# Side-chain changes at the interface of a nanobody and a DUF4440 protein

The surface covered by the nanobody extended across helix, strands and loops of a DUF4440 domain-containing protein from Euryarchaeota. It offered nonpolar side chains, polar and charged groups, and exposed backbone. All structures and effects on binding described here were computed, and none was measured.

Target sequence: MTLPGTPGPLATVLLAHEKARARAWKEKNTRALDVLLAPDFVEINALGRFSKKEVLKTLLPSLTLHEFIISDPRMVVASPDAAVLIYQCIEDITLKGQRIFGTFHVAAHYAKRENKWVLLVWQITPVSC

Starting nanobody sequence: EVQLVESGGGLVQPGGSLRLSCTTSTSISNFFLLGWYRQAPGKQRELVASIYIIGLIRYADSMKGRFTISRDNARNTVFLEMNNLTTEDTAVYYCNARLLSLHGRTVTYWGQGTQVTVSS

Predicted structure:
Amino acid sequence: MTLPGTPGPLATVLLAHEKARARAWKEKNTRALDVLLAPDFVEINALGRFSKKEVLKTLLPSLTLHEFIISDPRMVVASPDAAVLIYQCIEDITLKGQRIFGTFHVAAHYAKRENKWVLLVWQITPVSC
Amino acid sequence: EVQLVESGGGLVQPGGSLRLSCTTSTSISNFFLLGWYRQAPGKQRELVASIYIIGLIRYADSMKGRFTISRDNARNTVFLEMNNLTTEDTAVYYCNARLLSLHGRTVTYWGQGTQVTVSS
């Protein structure tokens, strides 16, 4: 059993990608986010299911990310070219004047395409109480 | 308590038009998603159209180009304009509204439905 907190080289790379994703959201940096996402990317969140185009053109301009603090990262390796980074986060956002703040589980599904790791599916779910 | 009340259903001939209204008991700006679903006898309830507070609008493929969803925040009303109706559009039409809690959980509300009948 691999201990959390001593990630291997791939886990370090994917965690850096997740931190870059959060930074792009905070800064509303469309180009930085575009580079991280696969062309066929899908996000699943409490609002529903969104394509890459919908994320970049509609969600990103409509949502302000205040805080995104990652904890407890774990990686599940499916193949040399596919892995899922699973973590908890504290997320603080405002969506059209409505604040959402809490602790969430994230599953970030990555694939290696054309020798680059890109995000295929990003799913976030509130922690049940 | 949130209540949704649909109106505007009725009997219409094929090729005709109807406008459905759904009035909410609270400000519709509180909902991140408003929509219309329908259920024909013996079939599952299916999405017709939805409108997100962030401006995204979605239609089921079979309704595209014939149906239009819109909202009027001042009247707390969401509308469904239905054109070029066929007998296959006969169903009970339901208003749906969804809001997010502070902690990101979805709360869903349904109206009681309004009957639309397309018949010669």
């Amino acid at each position: 059993m691999t201990l959390p907190g001593t990630p291997g080289p791939l886990a370090t790379v994917l965690l850096a990608h997740e931190k870059a994703r959060a930074r792009a959201w905070k800064e509303k940096n469309t180009r930085a986010l575009d580079v991280l996402l696969a062309p066929d990317f899908v996000e699943i969140n409490a609002l529903g299911r969104f394509s890459k185009k919908e994320v970049l053109k509609t969600l990103l301009p409509s949502l302000t990310l205040h805080e995104f603090i990652i904890s407890d990262p774990r990686m599940v390796v499916a193949s040399p070219d596919a892995a899922v980074l699973i973590y908890q986060c504290i997320e603080d956002i405002t969506l059209k004047g409505q604040r959402i703040f809490g602790t969430f589980h994230v599953a970030a599904h990555y694939a290696k395409r054309e020798n680059k790791w890109v995000l295929l599916v990003w799913q976030i779910t509130p922690v049940s109480c | 308590e949130v209540q949704l009340v649909e109106s505007g259903g009725g009997l219409v001939q094929p090729g005709g038009s109807l406008r459905l209204s759904c009035t909410t008991s609270t400000s519709i700006s509180n909902f991140f998603l408003l929509g219309w679903y329908r259920q024909a006898p013996g079939k599952q309830r299916e999405l017709v159209a939805s409108i997100y507070i962030i401006g995204l609008i979605r239609y089921a493929d079979s309704m595209k180009g014939r149906f239009t969803i819109s909202r009027d925040n001042a009247r707390n009303t969401v509308f469904l304009e239905m054109n070029n109706l066929t007998t296959e559009d006969t169903a009970v039409y339901y208003c749906n509204a969804r809001l997010l809690s502070l902690h990101g959980r979805t709360v869903t509300y349904w109206g009681q439905g309004t009957q639309v009948t397309v018949s010669s």

Residues were numbered sequentially along each chain, without an antibody numbering scheme. At the start, the binder's first complementarity-determining loop, CDR1, lay against target L47 and Q98. CDR2 covered target F50, the helical stretch from E54 to S62, and L95 and K96, while CDR3 ran along target I100 and F101 and reached P126.

## 1. L33I + H103R

Relative to the starting design, L33I + H103R was predicted to be beneficial. In CDR1, L33 had made no steady contact, whereas I33 packed against target L47, and neighbouring binder F32 gained contacts with target L95, Q98 and I100. In CDR3, R103 only grazed the target, giving up the histidine's hydrogen bond to the F101 backbone. Binder Y52 also lost its bond to the backbone of target L47. Better nonpolar packing may have outweighed these losses, and both mutations were carried forward.

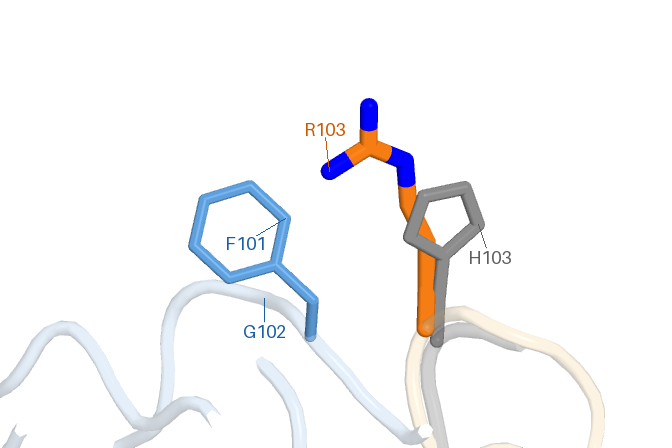
H103R beside target F101 and G102, with the old side chain in gray, the new one in orange and target residues in blue. Each close-up shows one of several predicted models, with close polar atoms joined by dashes; the text goes by what most predictions agree on, which may be fewer bonds.

## 2. F31I + L102P + T108N

Adding F31I + L102P + T108N brought a further predicted benefit. P102 lost the leucine's packing against target R99 but kept the main-chain hydrogen bond with target F101. Neither I31 nor N108 touched the target steadily. The contacts did not explain the gain, although proline might have stiffened CDR3 in a suitable shape. This became the best design so far.

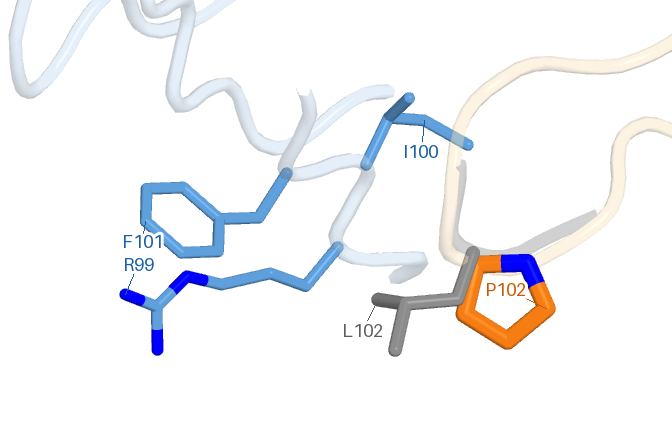
L102P with target R99, I100 and F101.

## 3. I33L + L56V

The pair I33L + L56V was predicted to be deleterious. Restoring leucine at binder position 33 left only a marginal contact with target L47. In CDR2, L56 had spanned target F50, E54 and T58, but the shorter valine reached only T58. Binder Y52 regained its bond to the target backbone and T106 met target A46, yet these gains apparently did not offset the lost packing. Neither mutation was kept.

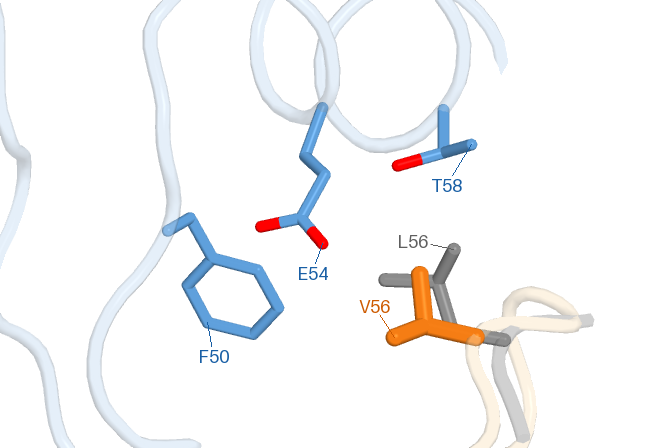
L56V with target F50, E54 and T58.

## 4. R103H + T106G

R103H + T106G was predicted to be neutral. Histidine recovered its hydrogen bond to the backbone of target F101, glycine removed a faint contact with target A46, and binder R98 gained a bond to the A46 backbone. Extra hydrogen bonds thus gave no net advantage, and design 2 remained the best so far.

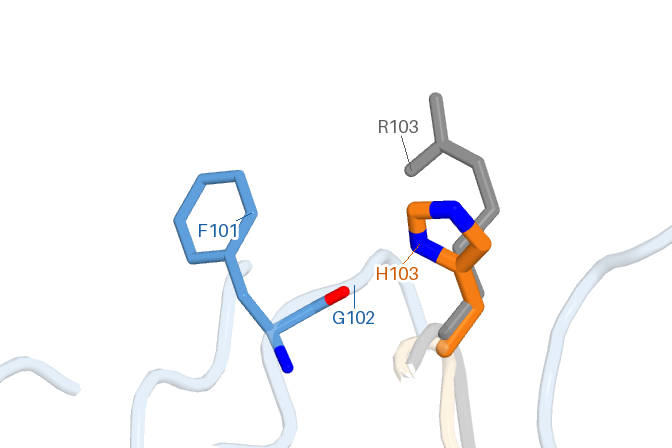
R103H with target F101 and G102.

## 5. I54T + L56N + R103W

The predicted effect of I54T + L56N + R103W was strongly deleterious. Binder I54 had packed against target F50, T58, S62 and L95, with L56 covering the adjoining surface, but the variant could not be placed reliably on the target. Polar replacements probably suited this largely nonpolar packing poorly, although the bulky tryptophan could also have contributed. The design was discarded.

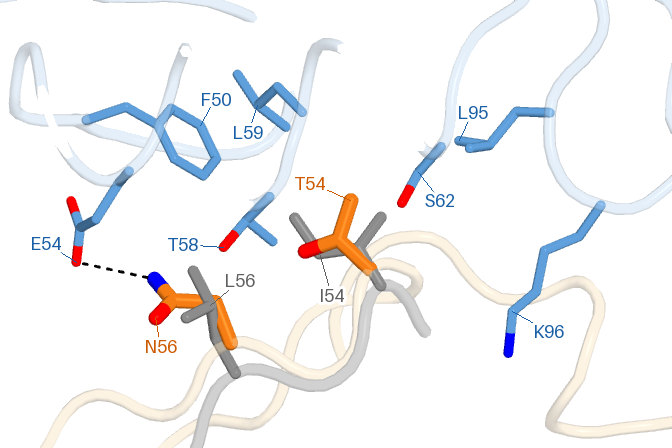
I54T and L56N with target F50, E54, T58, L59, S62, L95 and K96.

## 6. I54D + L56R

I54D + L56R was also predicted to be strongly deleterious and was not retained. Again no dependable binding arrangement emerged, this time with only the two CDR2 residues changed. Charged groups are costly to remove from water, which may explain why they could not replace aliphatic side chains against target F50 and T58.

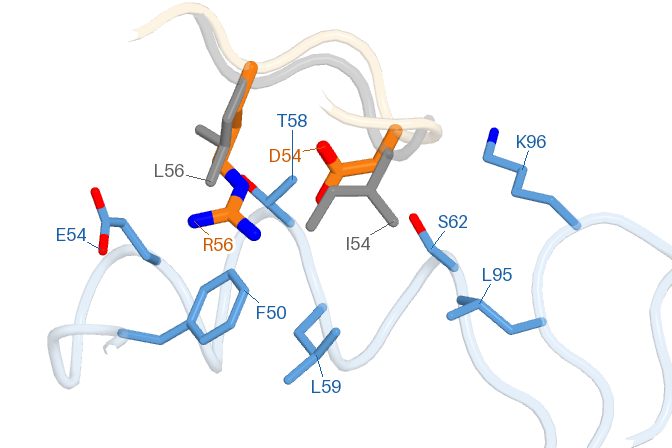
I54D and L56R laid onto the earlier design's pose, with target F50, E54, T58, L59, S62, L95 and K96.

## 7. L56T + P102G

Compared with design 2, L56T + P102G was predicted to be deleterious. T56 lost the leucine's packing against target F50 and E54 and only brushed T58, echoing the loss with valine. G102 preserved the main-chain bond to target F101 but may have made CDR3 more flexible. The two effects could not be separated, and both mutations were dropped.

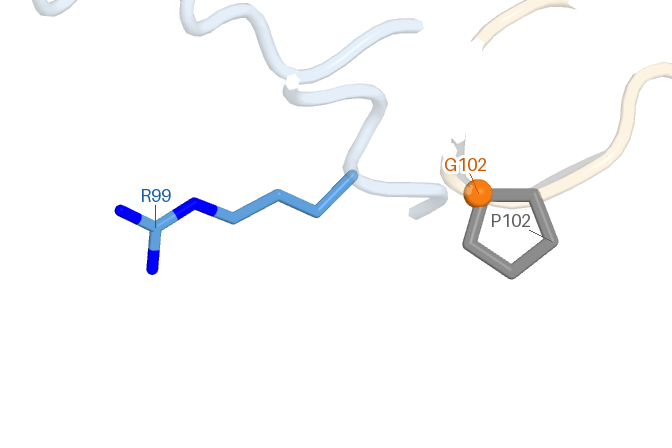
P102G beside target R99.

## 8. Y52R + P102V

A strongly deleterious effect was predicted for Y52R + P102V. Like the tyrosine, R52 lay against target L47 and F50, and it added a hydrogen bond to the backbone of target R49. V102 kept the bond to target F101, so the contacts offered no clear explanation. Placing a charge beside nonpolar residues, or losing the rigidity of proline, may have been costly. The design was set aside.

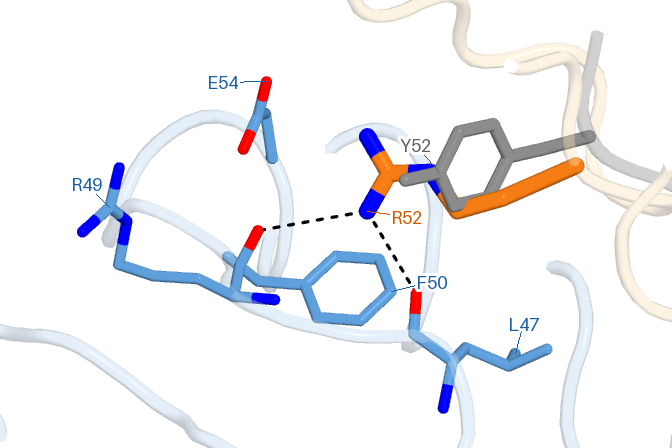
Y52R with target L47, R49, F50 and E54.

## 9. Y52D + L100Q

Y52D + L100Q was likewise predicted to be strongly deleterious. The short aspartate scarcely reached target L47 and F50, while Q100 kept the leucine's contact with target I100 but lost A46 and L47. The salt bridge from binder R58 to target E54 also disappeared, as did the packing of binder R105 against target P126. Despite new CDR2 contacts with target L95 and K96, uncovering L47 appeared to unsettle the wider interface. Neither mutation was adopted.

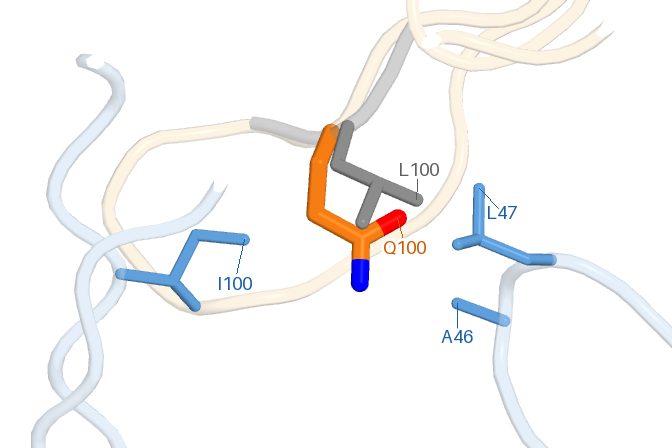
L100Q with target A46, L47 and I100.

## 10. F32N + S101T

The combination F32N + S101T was predicted to be beneficial. F32 had packed against target L47, L95 and Q98. The smaller asparagine kept L47, gave up L95 and formed a hydrogen bond with Q98, plausibly suiting a site between nonpolar and polar neighbours. T101, like the serine, only skimmed target I100, while binder T106 settled against target A46. Although neither mutation was tested alone, both were carried forward in the new best design so far.

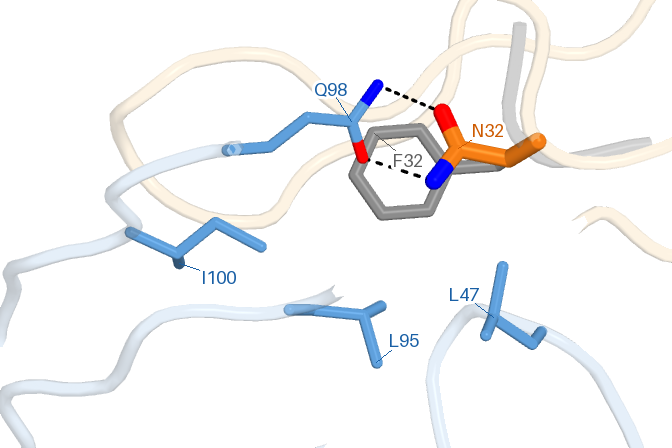
F32N with target L47, L95, Q98 and I100.

## 11. N32L + I53T + I54V

Against design 10, N32L + I53T + I54V was predicted to be strongly deleterious. L32 touched target L47 and L95, but its side chain could not hydrogen-bond to Q98. T53 still met target K96, whereas V54 kept target T58 and S62 but exchanged F50 for K96. Binder L100 also shifted from target L47 to A46. The losses at Q98, F50 and L47 may all have mattered, and the design was rejected.

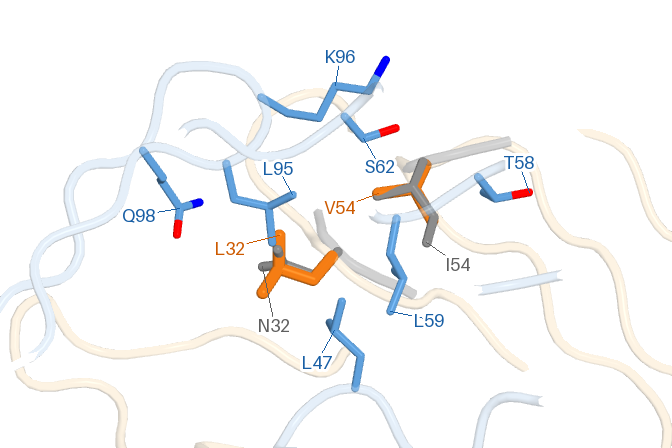
I54V and N32L with target L47, T58, L59, S62, L95, K96 and Q98.

## 12. S29D + R105Y + T106P

The prediction for S29D + R105Y + T106P was neutral. Y105 kept the arginine's contact with target P126, added V127 and C129, and hydrogen-bonded to the V127 backbone. P106 preserved packing against target A46, and D29 came just within reach of target Q98. Contacts near the target's chain end may have been worth little, as termini are often mobile. Design 10 was retained.

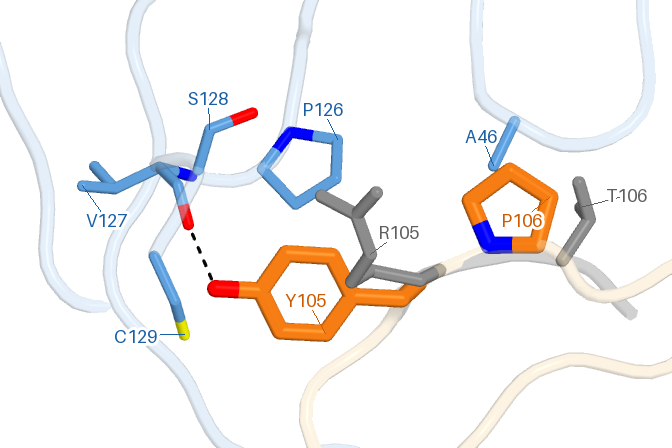
R105Y and T106P with target A46, P126, V127, S128 and C129.

## 13. L99T + R105Y + T106P

L99T + R105Y + T106P was also predicted to be neutral. Binder position 99 made no steady contact with either side chain. Y105 now packed against target P126, V127 and S128 and bonded to the backbone of the latter two. As in design 12, binder R98 gained a bond to the backbone of target A46. The broader interface again brought no advantage, and the mutations were not kept.

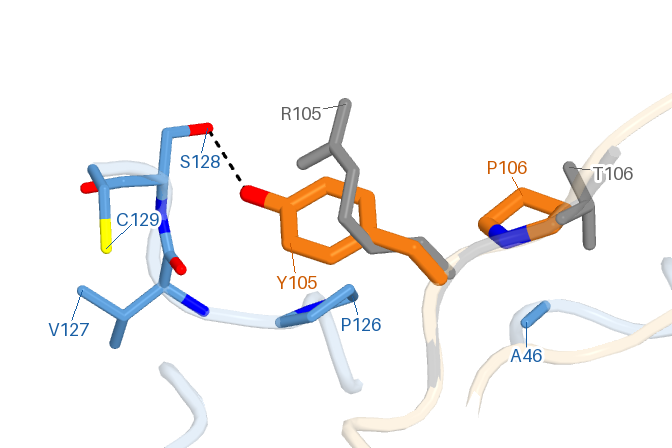
R105Y and T106P beside target A46 and residues P126 to C129.

## 14. I31L + N32H + P102R

I31L + N32H + P102R was predicted to be deleterious. H32 retained the contact with target L47 and the bond to Q98 while adding L95. R102 kept its main-chain bond, and L31 made no steady contact. These contacts did not account for the decline, which may have reflected the bulk of histidine or the removal of proline. The best design so far was unchanged.

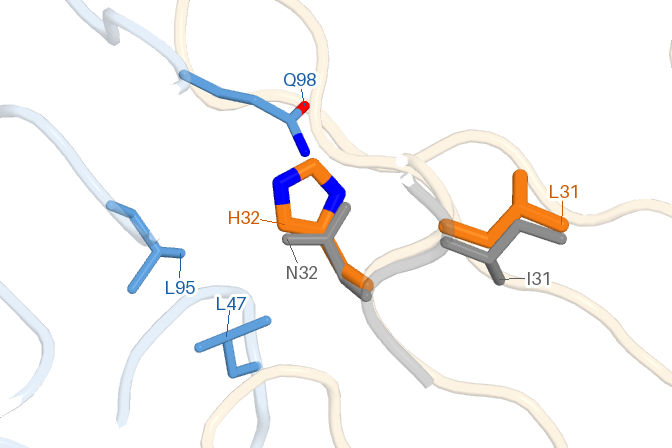
N32H and I31L with target L47, L95 and Q98.

## 15. N32D + R105Y

For N32D + R105Y, the predicted effect was strongly deleterious, and no reliable model of the complex was obtained. Because R105Y had been tolerated twice, albeit alongside T106P, N32D was the likelier cause. Aspartate resembles asparagine in size, but it would put a charge beside target L47 and could not donate a hydrogen bond to Q98. Both mutations were discarded.

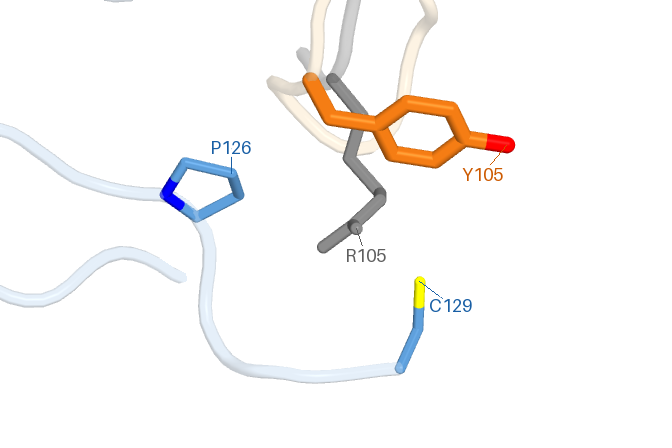
R105Y laid onto the earlier design's pose, with target P126 and C129.

## 16. I54F + L100S

I54F + L100S was predicted to be strongly deleterious and was not kept. The variant's position on the target was uncertain, leaving only the earlier contacts as a guide. Phenylalanine may have been too large for the isoleucine's site among target F50, T58 and S62, while serine was probably too small and polar to bridge target L47 and I100.

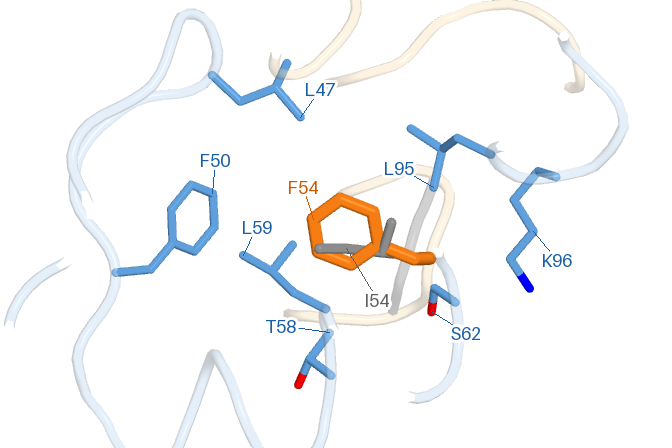
I54F with target L47, F50, T58, L59, S62, L95 and K96.

## The resulting design and the target's preferences

Design 10 was the best overall and was predicted to be far better than the starting nanobody. It carried F31I + F32N + L33I + S101T + L102P + H103R + T108N.

Final sequence: EVQLVESGGGLVQPGGSLRLSCTTSTSISNINILGWYRQAPGKQRELVASIYIIGLIRYADSMKGRFTISRDNARNTVFLEMNNLTTEDTAVYYCNARLLTPRGRTVNYWGQGTQVTVSS

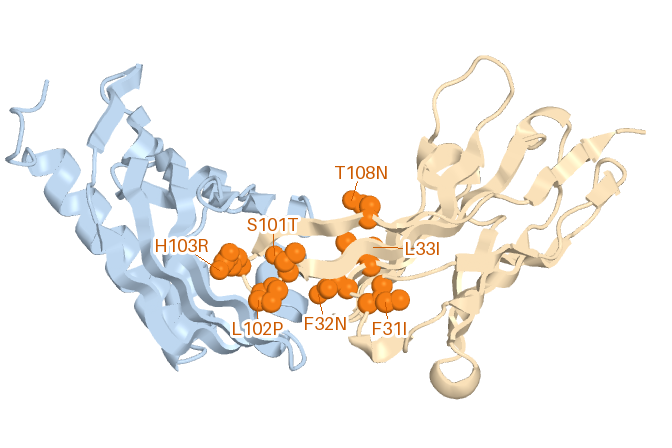
The whole final complex, with the target in pale blue, the binder in pale orange and side chains that differ from the start as orange spheres.

The predictions favored nonpolar coverage of target L47, F50 and the adjacent helix. On the binder, this meant I33 and L100 against L47, aromatic Y52 against F50, and aliphatic I54 and L56 spanning F50 and the helix. Polar links surrounded this core: the neutral amide of binder N32 bonded to target Q98, binder R58 formed a salt bridge with target E54, and the backbone of binder P102 paired with that of target F101.

Because mutations were tested in groups, preferences at single positions remained inferences. The predictions disfavored designs that shortened binder residues 54 or 56, enlarged 54, made 54, 56 or 100 polar, placed a charge at 32 or 52, or replaced P102. Binder positions 103, 105 and 106 were more permissive, but extra contacts there brought no predicted benefit.